# Nanobody substitutions against a bacterial GrpB family protein

Target, a GrpB family protein: MPRIIALTDYDPAWPGKYEQEARQIASIFGDQMISIHHIGSTAIPDIRAKPIIDIMVVVRELEKVEQFNPPMISLGYTPRGEMGIPGRRYFRKDTQEVRSHHVHVYQLGHKAIQTQLNFRDYLRAHPAKALAYSQLKSELARKFRTDPERYTESKTDFILEINRLAAIWRDQDS

Starting nanobody (VHH), numbered sequentially: QVQLVESGGGLVQPGRSLRLSCAASGYTLSDDFIAWYRQAPGKQRELVASINPNGYTYYADSVKGRFTISRDNGKNTVYLQMNSLKPEDTAVYYCNVQFIDYWGQGTQVTVSS

This is the structural model for those sequences.
Amino acid sequence: MPRIIALTDYDPAWPGKYEQEARQIASIFGDQMISIHHIGSTAIPDIRAKPIIDIMVVVRELEKVEQFNPPMISLGYTPRGEMGIPGRRYFRKDTQEVRSHHVHVYQLGHKAIQTQLNFRDYLRAHPAKALAYSQLKSELARKFRTDPERYTESKTDFILEINRLAAIWRDQDS
Amino acid sequence: QVQLVESGGGLVQPGRSLRLSCAASGYTLSDDFIAWYRQAPGKQRELVASINPNGYTYYADSVKGRFTISRDNGKNTVYLQMNSLKPEDTAVYYCNVQFIDYWGQGTQVTVSS
Repeated sequence: MPRIIALTDYDPAWPGKYEQEARQIASIFGDQMISIHHIGSTAIPDIRAKPIIDIMVVVRELEKVEQFNPPMISLGYTPRGEMGIPGRRYFRKDTQEVRSHHVHVYQLGHKAIQTQLNFRDYLRAHPAKALAYSQLKSELARKFRTDPERYTESKTDFILEINRLAAIWRDQDS
Repeated sequence: QVQLVESGGGLVQPGRSLRLSCAASGYTLSDDFIAWYRQAPGKQRELVASINPNGYTYYADSVKGRFTISRDNGKNTVYLQMNSLKPEDTAVYYCNVQFIDYWGQGTQVTVSS
């Protein structure tokens, strides 16, 4: 069956699902893990999102991440390498044949770490912008219901603008 | 209900020490990955130190050898011992509980002669 873009209202259970998974991932990565974060739309209260928990893991040495592939596979993940972002290790997990988790692993110092945390933190602090993003996603999900690639591509300009605003906001908040 | 209370900041002279505390209620810190971040005016928030549930620690290069993160499970508290403080350590320091993505309100540390 084609993959369908299905947004849901914010689910207050999402933080608990992040926590459960984060504990297991931290046990696997051990002393390589420097930090772990709930990211993406499910980390932003009160907006609509695909019910997929995005997790960022920051590690000391990226080249050692493949050593954790066997225990990550045992936890239900499929390792996917970089998947288009240089310096990332990407893992995806399906629960009952439905995508449930994404894990993004970066080495300390990778630019995406701050960009993605700024994005999350900015939208958490700016409800009007979070609502605008939620409304955009709802519109695009209706328009591209069975076309995940176009759905993702159509959000890019908005995401880039939020990233720009979040970086400015972070500098002023400091 | 989770509550996270940071304390121990203040104004000190260079070369002195401060001990920051991050005390929790409604959540057991020893089961989590705890981090101290800091943010100076005009700078990005940076990871300073972290301690995982197994006791493994991380320190930023700028503080290694001067700062020590530790945990007192009996008091459900994580500490940051800051020795040999420098003016560039001036910042708001935040405690972060990673598995529940919870942040304290921050405590100001000012190092000035």

All structures and binding outcomes here are predictions from modelled interfaces, not measurements.

## F33E/F99R

The binder's Phe33 (CDR1) lies against target Met33, Ile34 and Ser35, while its Phe99 (CDR3) rests on target Ala22, Arg23 and Ala26 in a helix and Ile36 in a strand. The F33E/F99R variant shows far poorer predicted binding, and the starting design remains the parent sequence.

No reliable complex emerges. Both substitutions put a charge where a ring covered largely nonpolar surface, which probably costs packing and makes burial unfavorable.

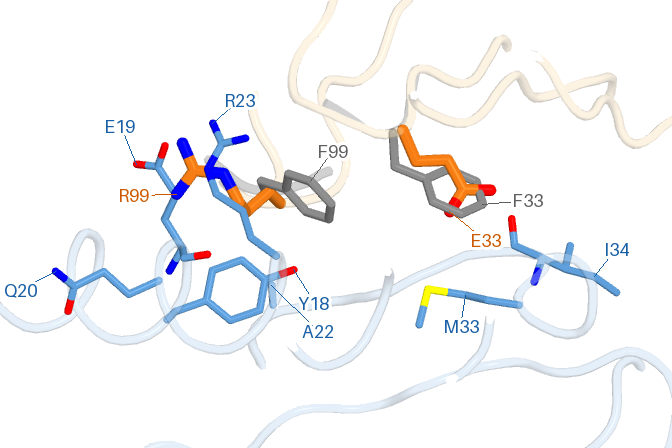
F33E/F99R overlaid on the parent's pose near target Ala22, Arg23, Met33 and Ile34, with old side chains gray, new ones orange and target residues blue. Throughout, dashed lines are the polar contacts of just the one model drawn; the text goes by what most predictions agree on, which may be fewer bonds.

## Y56A/F99V

The binder's Tyr56 (CDR2) leans on target Asp31, and Phe99 spans the target's helix and strand. Against the parent sequence, Y56A/F99V is predicted to leave a far poorer binder and is dropped.

Ala56 still touches target Asp31. Val99 meets target Glu19, Ala22 and Arg23 but loses Ala26 and Ile36, and the binder's Gln39 and Gln98 lose hydrogen bonds to target Arg170 and Tyr18. Valine may be too short to bridge helix and strand.

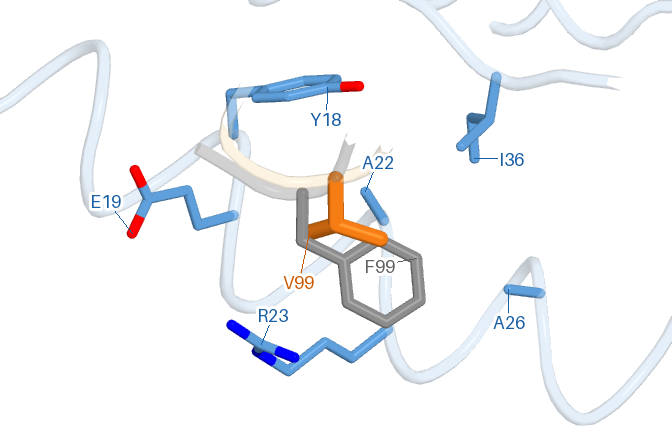
F99V beside target Glu19, Ala22, Arg23, Ala26 and Ile36.

## F33L/S50D

The binder's Phe33 covers target Met33 through Ser35, and Ser50 (CDR2) hydrogen-bonds to the backbone of target Ile34. According to the structural model, F33L/S50D greatly decreases binding, so the parent sequence stays.

The variant cannot be placed with confidence. Leucine preserves nonpolar character, whereas aspartate brings a charge close to the target backbone and normally cannot donate a hydrogen bond. That makes S50D the likelier cause, though this design does not separate the two.

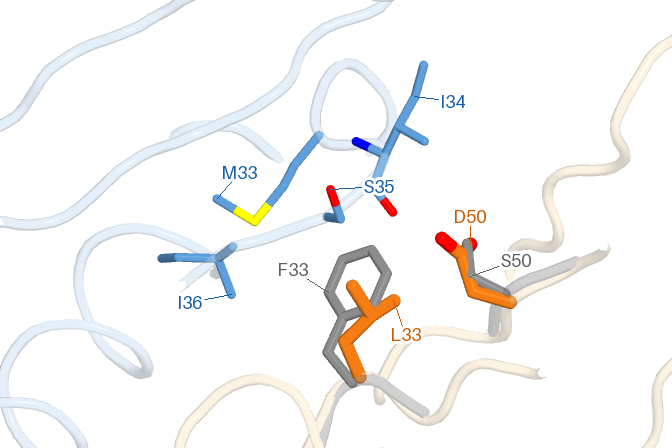
F33L/S50D overlaid on the parent's pose near target Met33, Ile34 and Ser35.

## Y56I/F99L

The binder's Tyr56 contacts target Asp31, and Phe99 reaches from target Ala22, Arg23 and Ala26 to Ile36. Against the target, Y56I/F99L makes for a worse binder in the model and is not kept.

Ile56 retains its contact, but Leu99 holds only target Ala22 and Arg23. The binder's Asn52 gains a hydrogen bond to target Asp31, while Ser50 loses its bond to target Ile34. Leucine seems to cover this patch less fully than a flat ring.

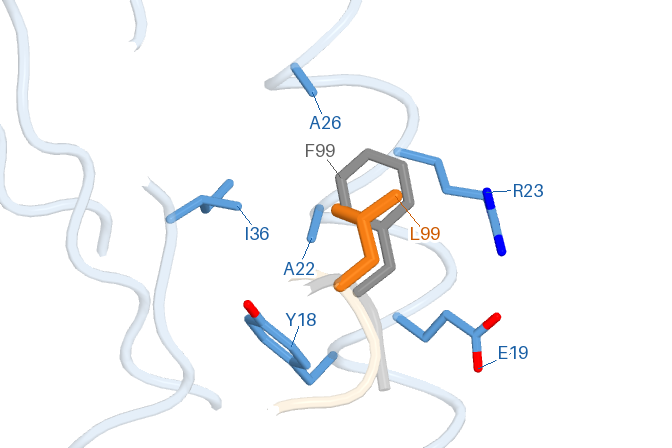
F99L beside target Ala22, Arg23, Ala26 and Ile36.

## Y58W/F99W

The binder's Tyr58 (CDR2) sits against target Ile34 and Leu108, and Phe99 lies across the helix and strand. Following Y58W/F99W, the target is expected to be bound worse than by the parent sequence, which is retained.

Trp58 adds target Arg60, and Trp99 trades target Ala26 for Glu19. However, the binder's Tyr27 and Asp31 lose their hydrogen bonds to target Arg23, and Ile100 leaves target Glu19. The bulkier ring at 99 may crowd out its neighbors' interactions.

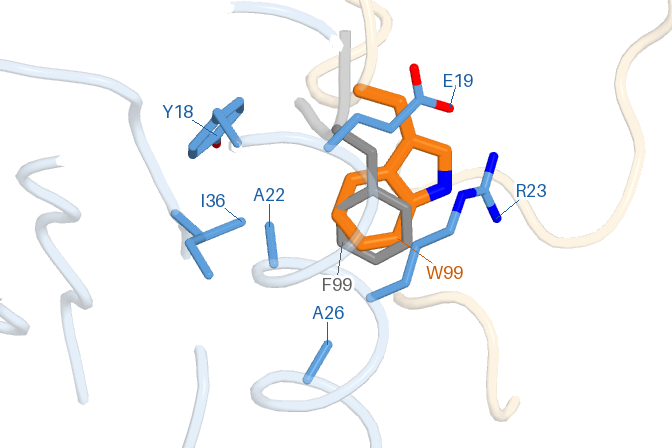
F99W beside target Glu19, Ala22, Arg23 and Ile36.

## F33E/Y58V

The binder's Phe33 and Tyr58 both touch target Ile34, with Tyr58 extending to target Leu108. The F33E/Y58V variant shows much poorer computed binding and is set aside.

Modelling finds no convincing arrangement of the two proteins. Glutamate again charges a mostly nonpolar contact, and valine probably lacks the ring's reach. Either could account for the loss.

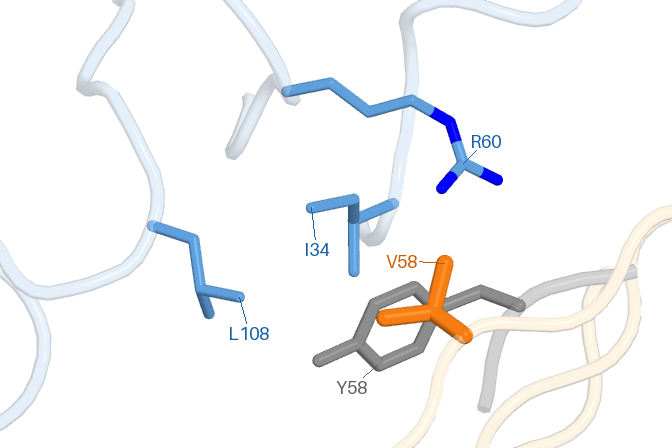
Y58V beside target Ile34, Arg60 and Leu108.

## Y56S/Y58F

The binder's Tyr56 rests against target Asp31, and Tyr58 against target Ile34 and Leu108. Compared with the parent sequence, Y56S/Y58F is predicted to give a better binder, and it becomes the new parent.

Ser56 hydrogen-bonds to target Asp31, and Phe58 keeps the tyrosine's partners while adding target Arg60. A short hydroxyl side chain plausibly suits the carboxylate, and a ring without a hydroxyl suits the nonpolar pair. Their separate contributions are unknown.

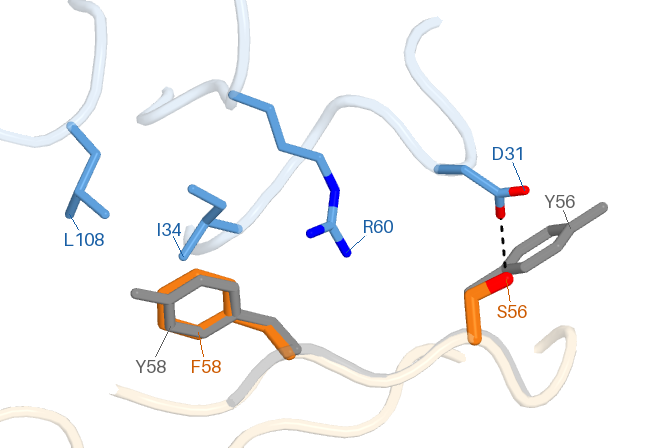
Y56S/Y58F beside target Asp31, Ile34, Arg60 and Leu108.

## F99R/I100V

In CDR3, the binder's Phe99 occupies the patch around target Ala22 and Ile36, and Ile100 touches target Glu19. According to the model, F99R/I100V sharply decreases binding, leaving Y56S/Y58F as the parent sequence.

No dependable binding geometry is found. Valine only trims the isoleucine, so suspicion falls on arginine, which would bring a positive charge onto nonpolar surface beside target Arg23.

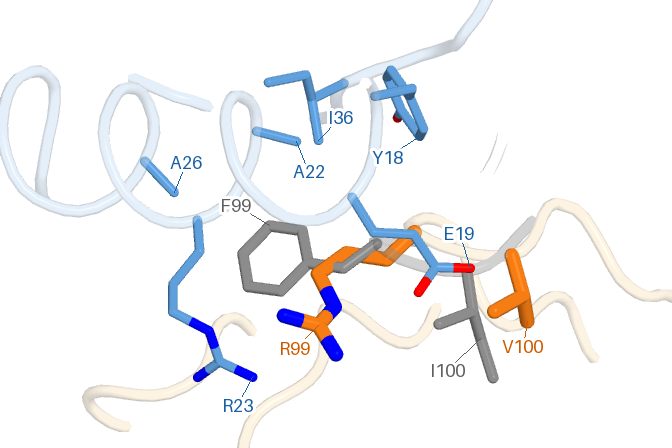
F99R/I100V beside target Glu19, Ala22, Arg23 and Ile36.

## F58T/F99L

The binder's Phe58 contacts target Ile34, Arg60 and Leu108, while Phe99 bridges the helix and strand. F58T/F99L makes for a far worse binder in the prediction and is discarded.

The complex is too uncertain to assign contacts. F99L still gave a defined interface when paired with Y56I, which suggests that a small, polar threonine at 58 adds damage of its own.

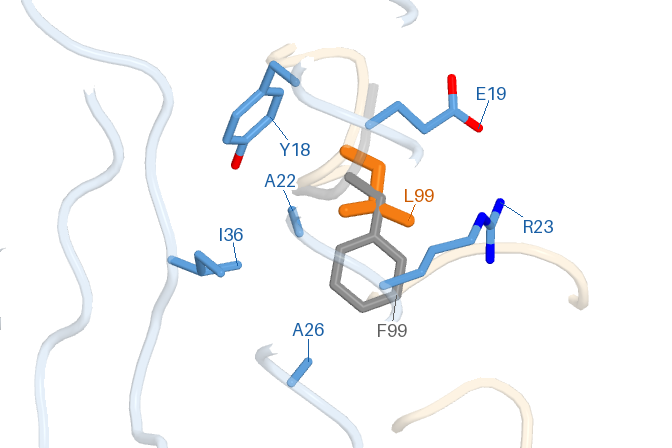
F99L near target Ala22, Arg23, Ala26 and Ile36.

## F99D/I100H

The binder's Phe99 lies on target Ala22, Arg23, Ala26 and Ile36, with Ile100 against target Glu19. Following F99D/I100H, the target is predicted to be bound far worse than by the parent sequence, which stands.

The model settles on no clear orientation. Although aspartate could in principle pair with target Arg23, it offers little nonpolar surface, and this patch appears to favor packing over either charge. The histidine's effect is unresolved.

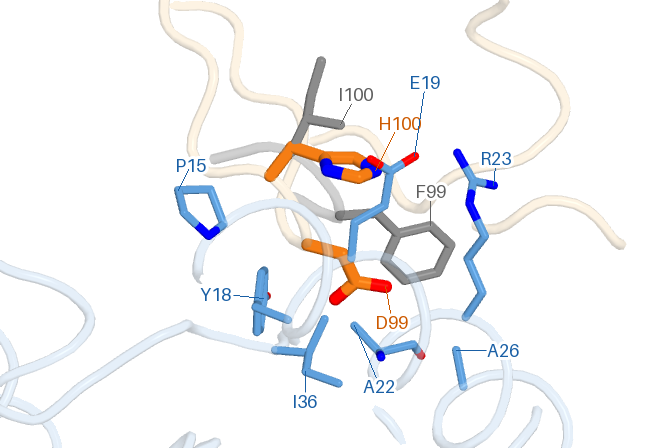
F99D/I100H overlaid on the parent's pose near target Glu19, Ala22, Arg23 and Ile36.

## F99T/D101T

The binder's Phe99 covers the patch between helix and strand, and Asp101 (CDR3) forms a salt bridge with target Arg124. The F99T/D101T variant shows far weaker predicted binding and is not carried forward.

No trustworthy docked structure results. Threonine has neither the ring's breadth nor the aspartate's charge, so CDR3 probably loses both a nonpolar and an electrostatic anchor.

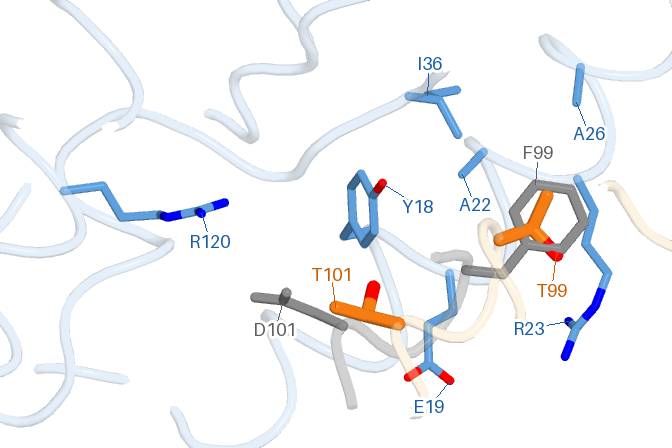
F99T/D101T beside target Ala22, Arg23, Ile36 and Arg120.

## S30A/N54G

The binder's Ser30 (CDR1) has no consistent target contact, and Asn54 (CDR2) only grazes target Asp31. Against the parent sequence, S30A/N54G is predicted to yield a better binder, and both substitutions join the parent.

Neither new residue makes steady contact with the target. Instead, the binder's Asp32 gains a salt bridge with target Arg23, Asn52 a hydrogen bond to target Asp31, and Phe33 renewed contact with target Ser35. The effect appears indirect, perhaps because glycine accommodates a turn and lets the loops settle differently.

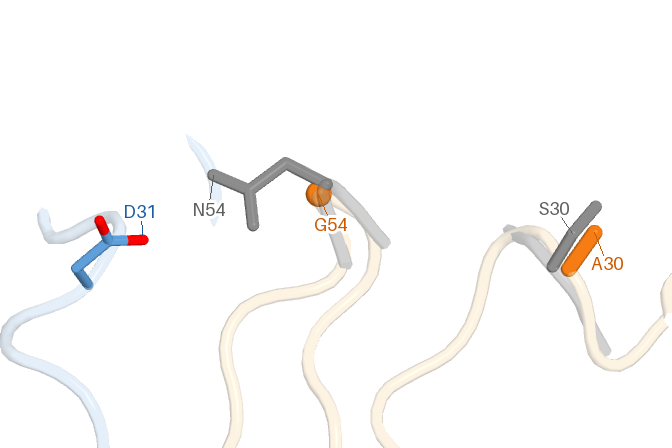
S30A/N54G shown with target Asp31.

## Y27W/F58Q

The binder's Tyr27 (CDR1) hydrogen-bonds to target Arg23, and Phe58 lies against target Ile34 and Leu108. According to the structural model, Y27W/F58Q greatly decreases binding, and the parent sequence is unchanged.

The binder's placement becomes unreliable. Tryptophan lacks the hydroxyl that can accept a hydrogen bond from arginine, and glutamine presents a polar amide to nonpolar partners. Both may contribute.

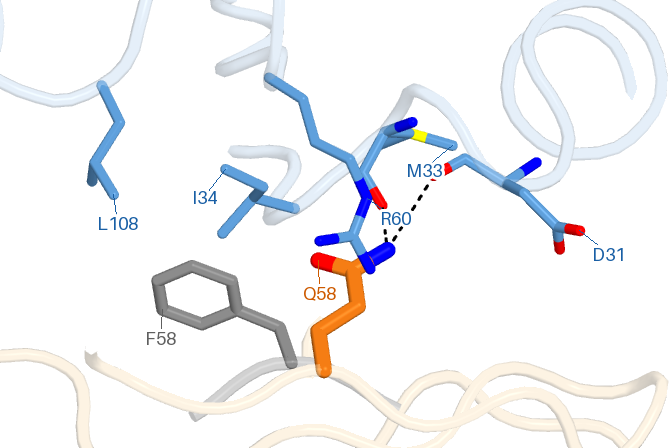
F58Q beside target Ile34, Arg60 and Leu108.

## S50Y/N52T

In CDR2, the binder's Ser50 hydrogen-bonds to the backbone of target Ile34, and Asn52 to target Asp31. Against the target, S50Y/N52T makes for a far worse modelled binder and is left behind.

No well-defined complex forms in the model. Tyrosine keeps a hydroxyl but carries it on a much larger side chain, which probably cannot fit where serine approaches the target strand.

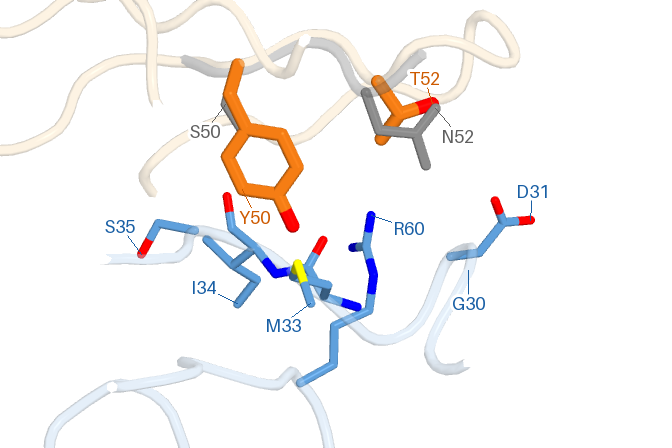
S50Y/N52T overlaid on the parent's pose near target Asp31, Met33 and Ile34.

## F33L/N52T

The binder's Phe33 contacts target Met33, Ile34 and Ser35, and Asn52 hydrogen-bonds to target Asp31. Following F33L/N52T, the target is expected to be bound better than by the parent sequence, and both substitutions are kept.

Leu33 retains the phenylalanine's partners. Thr52 gives up the hydrogen bond and only brushes target Gly30 and Met33, and the binder's Asp32 loses its salt bridge with target Arg23. These contacts do not explain the gain. Each substitution earlier fared badly alongside a change at Ser50, which points to position 50 as the likely problem in those designs.

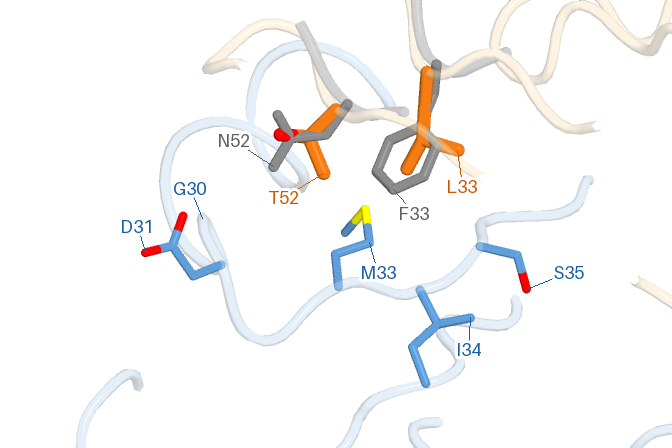
F33L/N52T beside target Gly30, Asp31, Met33, Ile34 and Ser35.

## The resulting design

The best design carries S30A/F33L/N52T/N54G/Y56S/Y58F. It has a confidently modelled interface and is predicted to bind far better than the starting nanobody.

Final sequence: QVQLVESGGGLVQPGRSLRLSCAASGYTLADDLIAWYRQAPGKQRELVASITPGGSTFYADSVKGRFTISRDNGKNTVYLQMNSLKPEDTAVYYCNVQFIDYWGQGTQVTVSS

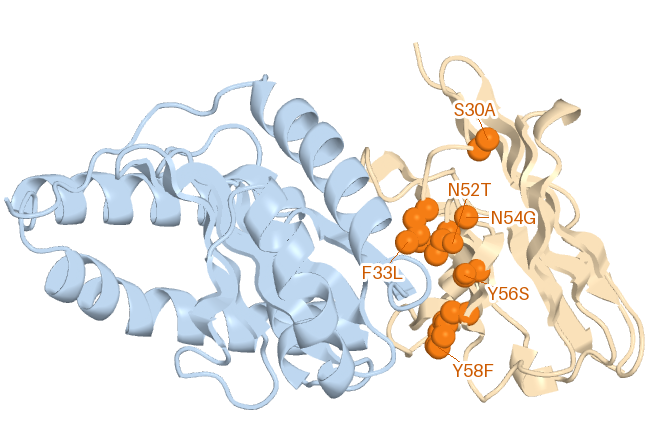
The whole final complex, with the target pale blue, the binder pale orange and side chains that differ from the start as orange spheres.

## What this target wants from a binder

The predictions favor phenylalanine at binder position 99, bridging target Ala22, Arg23, Ala26 and Ile36. Every design that replaces it does worse, though each also carries a second substitution. Around target Ile34, they favor a nonpolar residue such as leucine at binder position 33, phenylalanine at 58 and a small, neutral serine at 50.

The favored polar contacts are binder Ser56 with target Asp31, binder Tyr27 with target Arg23, and binder Asp101 with target Arg120 and Arg124. The binder's Gln98, never varied, also hydrogen-bonds to target Tyr18 and Ile36. Binder positions 30, 52 and 54 accept small residues with little direct contact.

The predictions argue against charge at binder positions 33, 50 and 99, bulk at 50, short or polar replacements for the rings at 58 and 99, and enlarging both rings to tryptophan.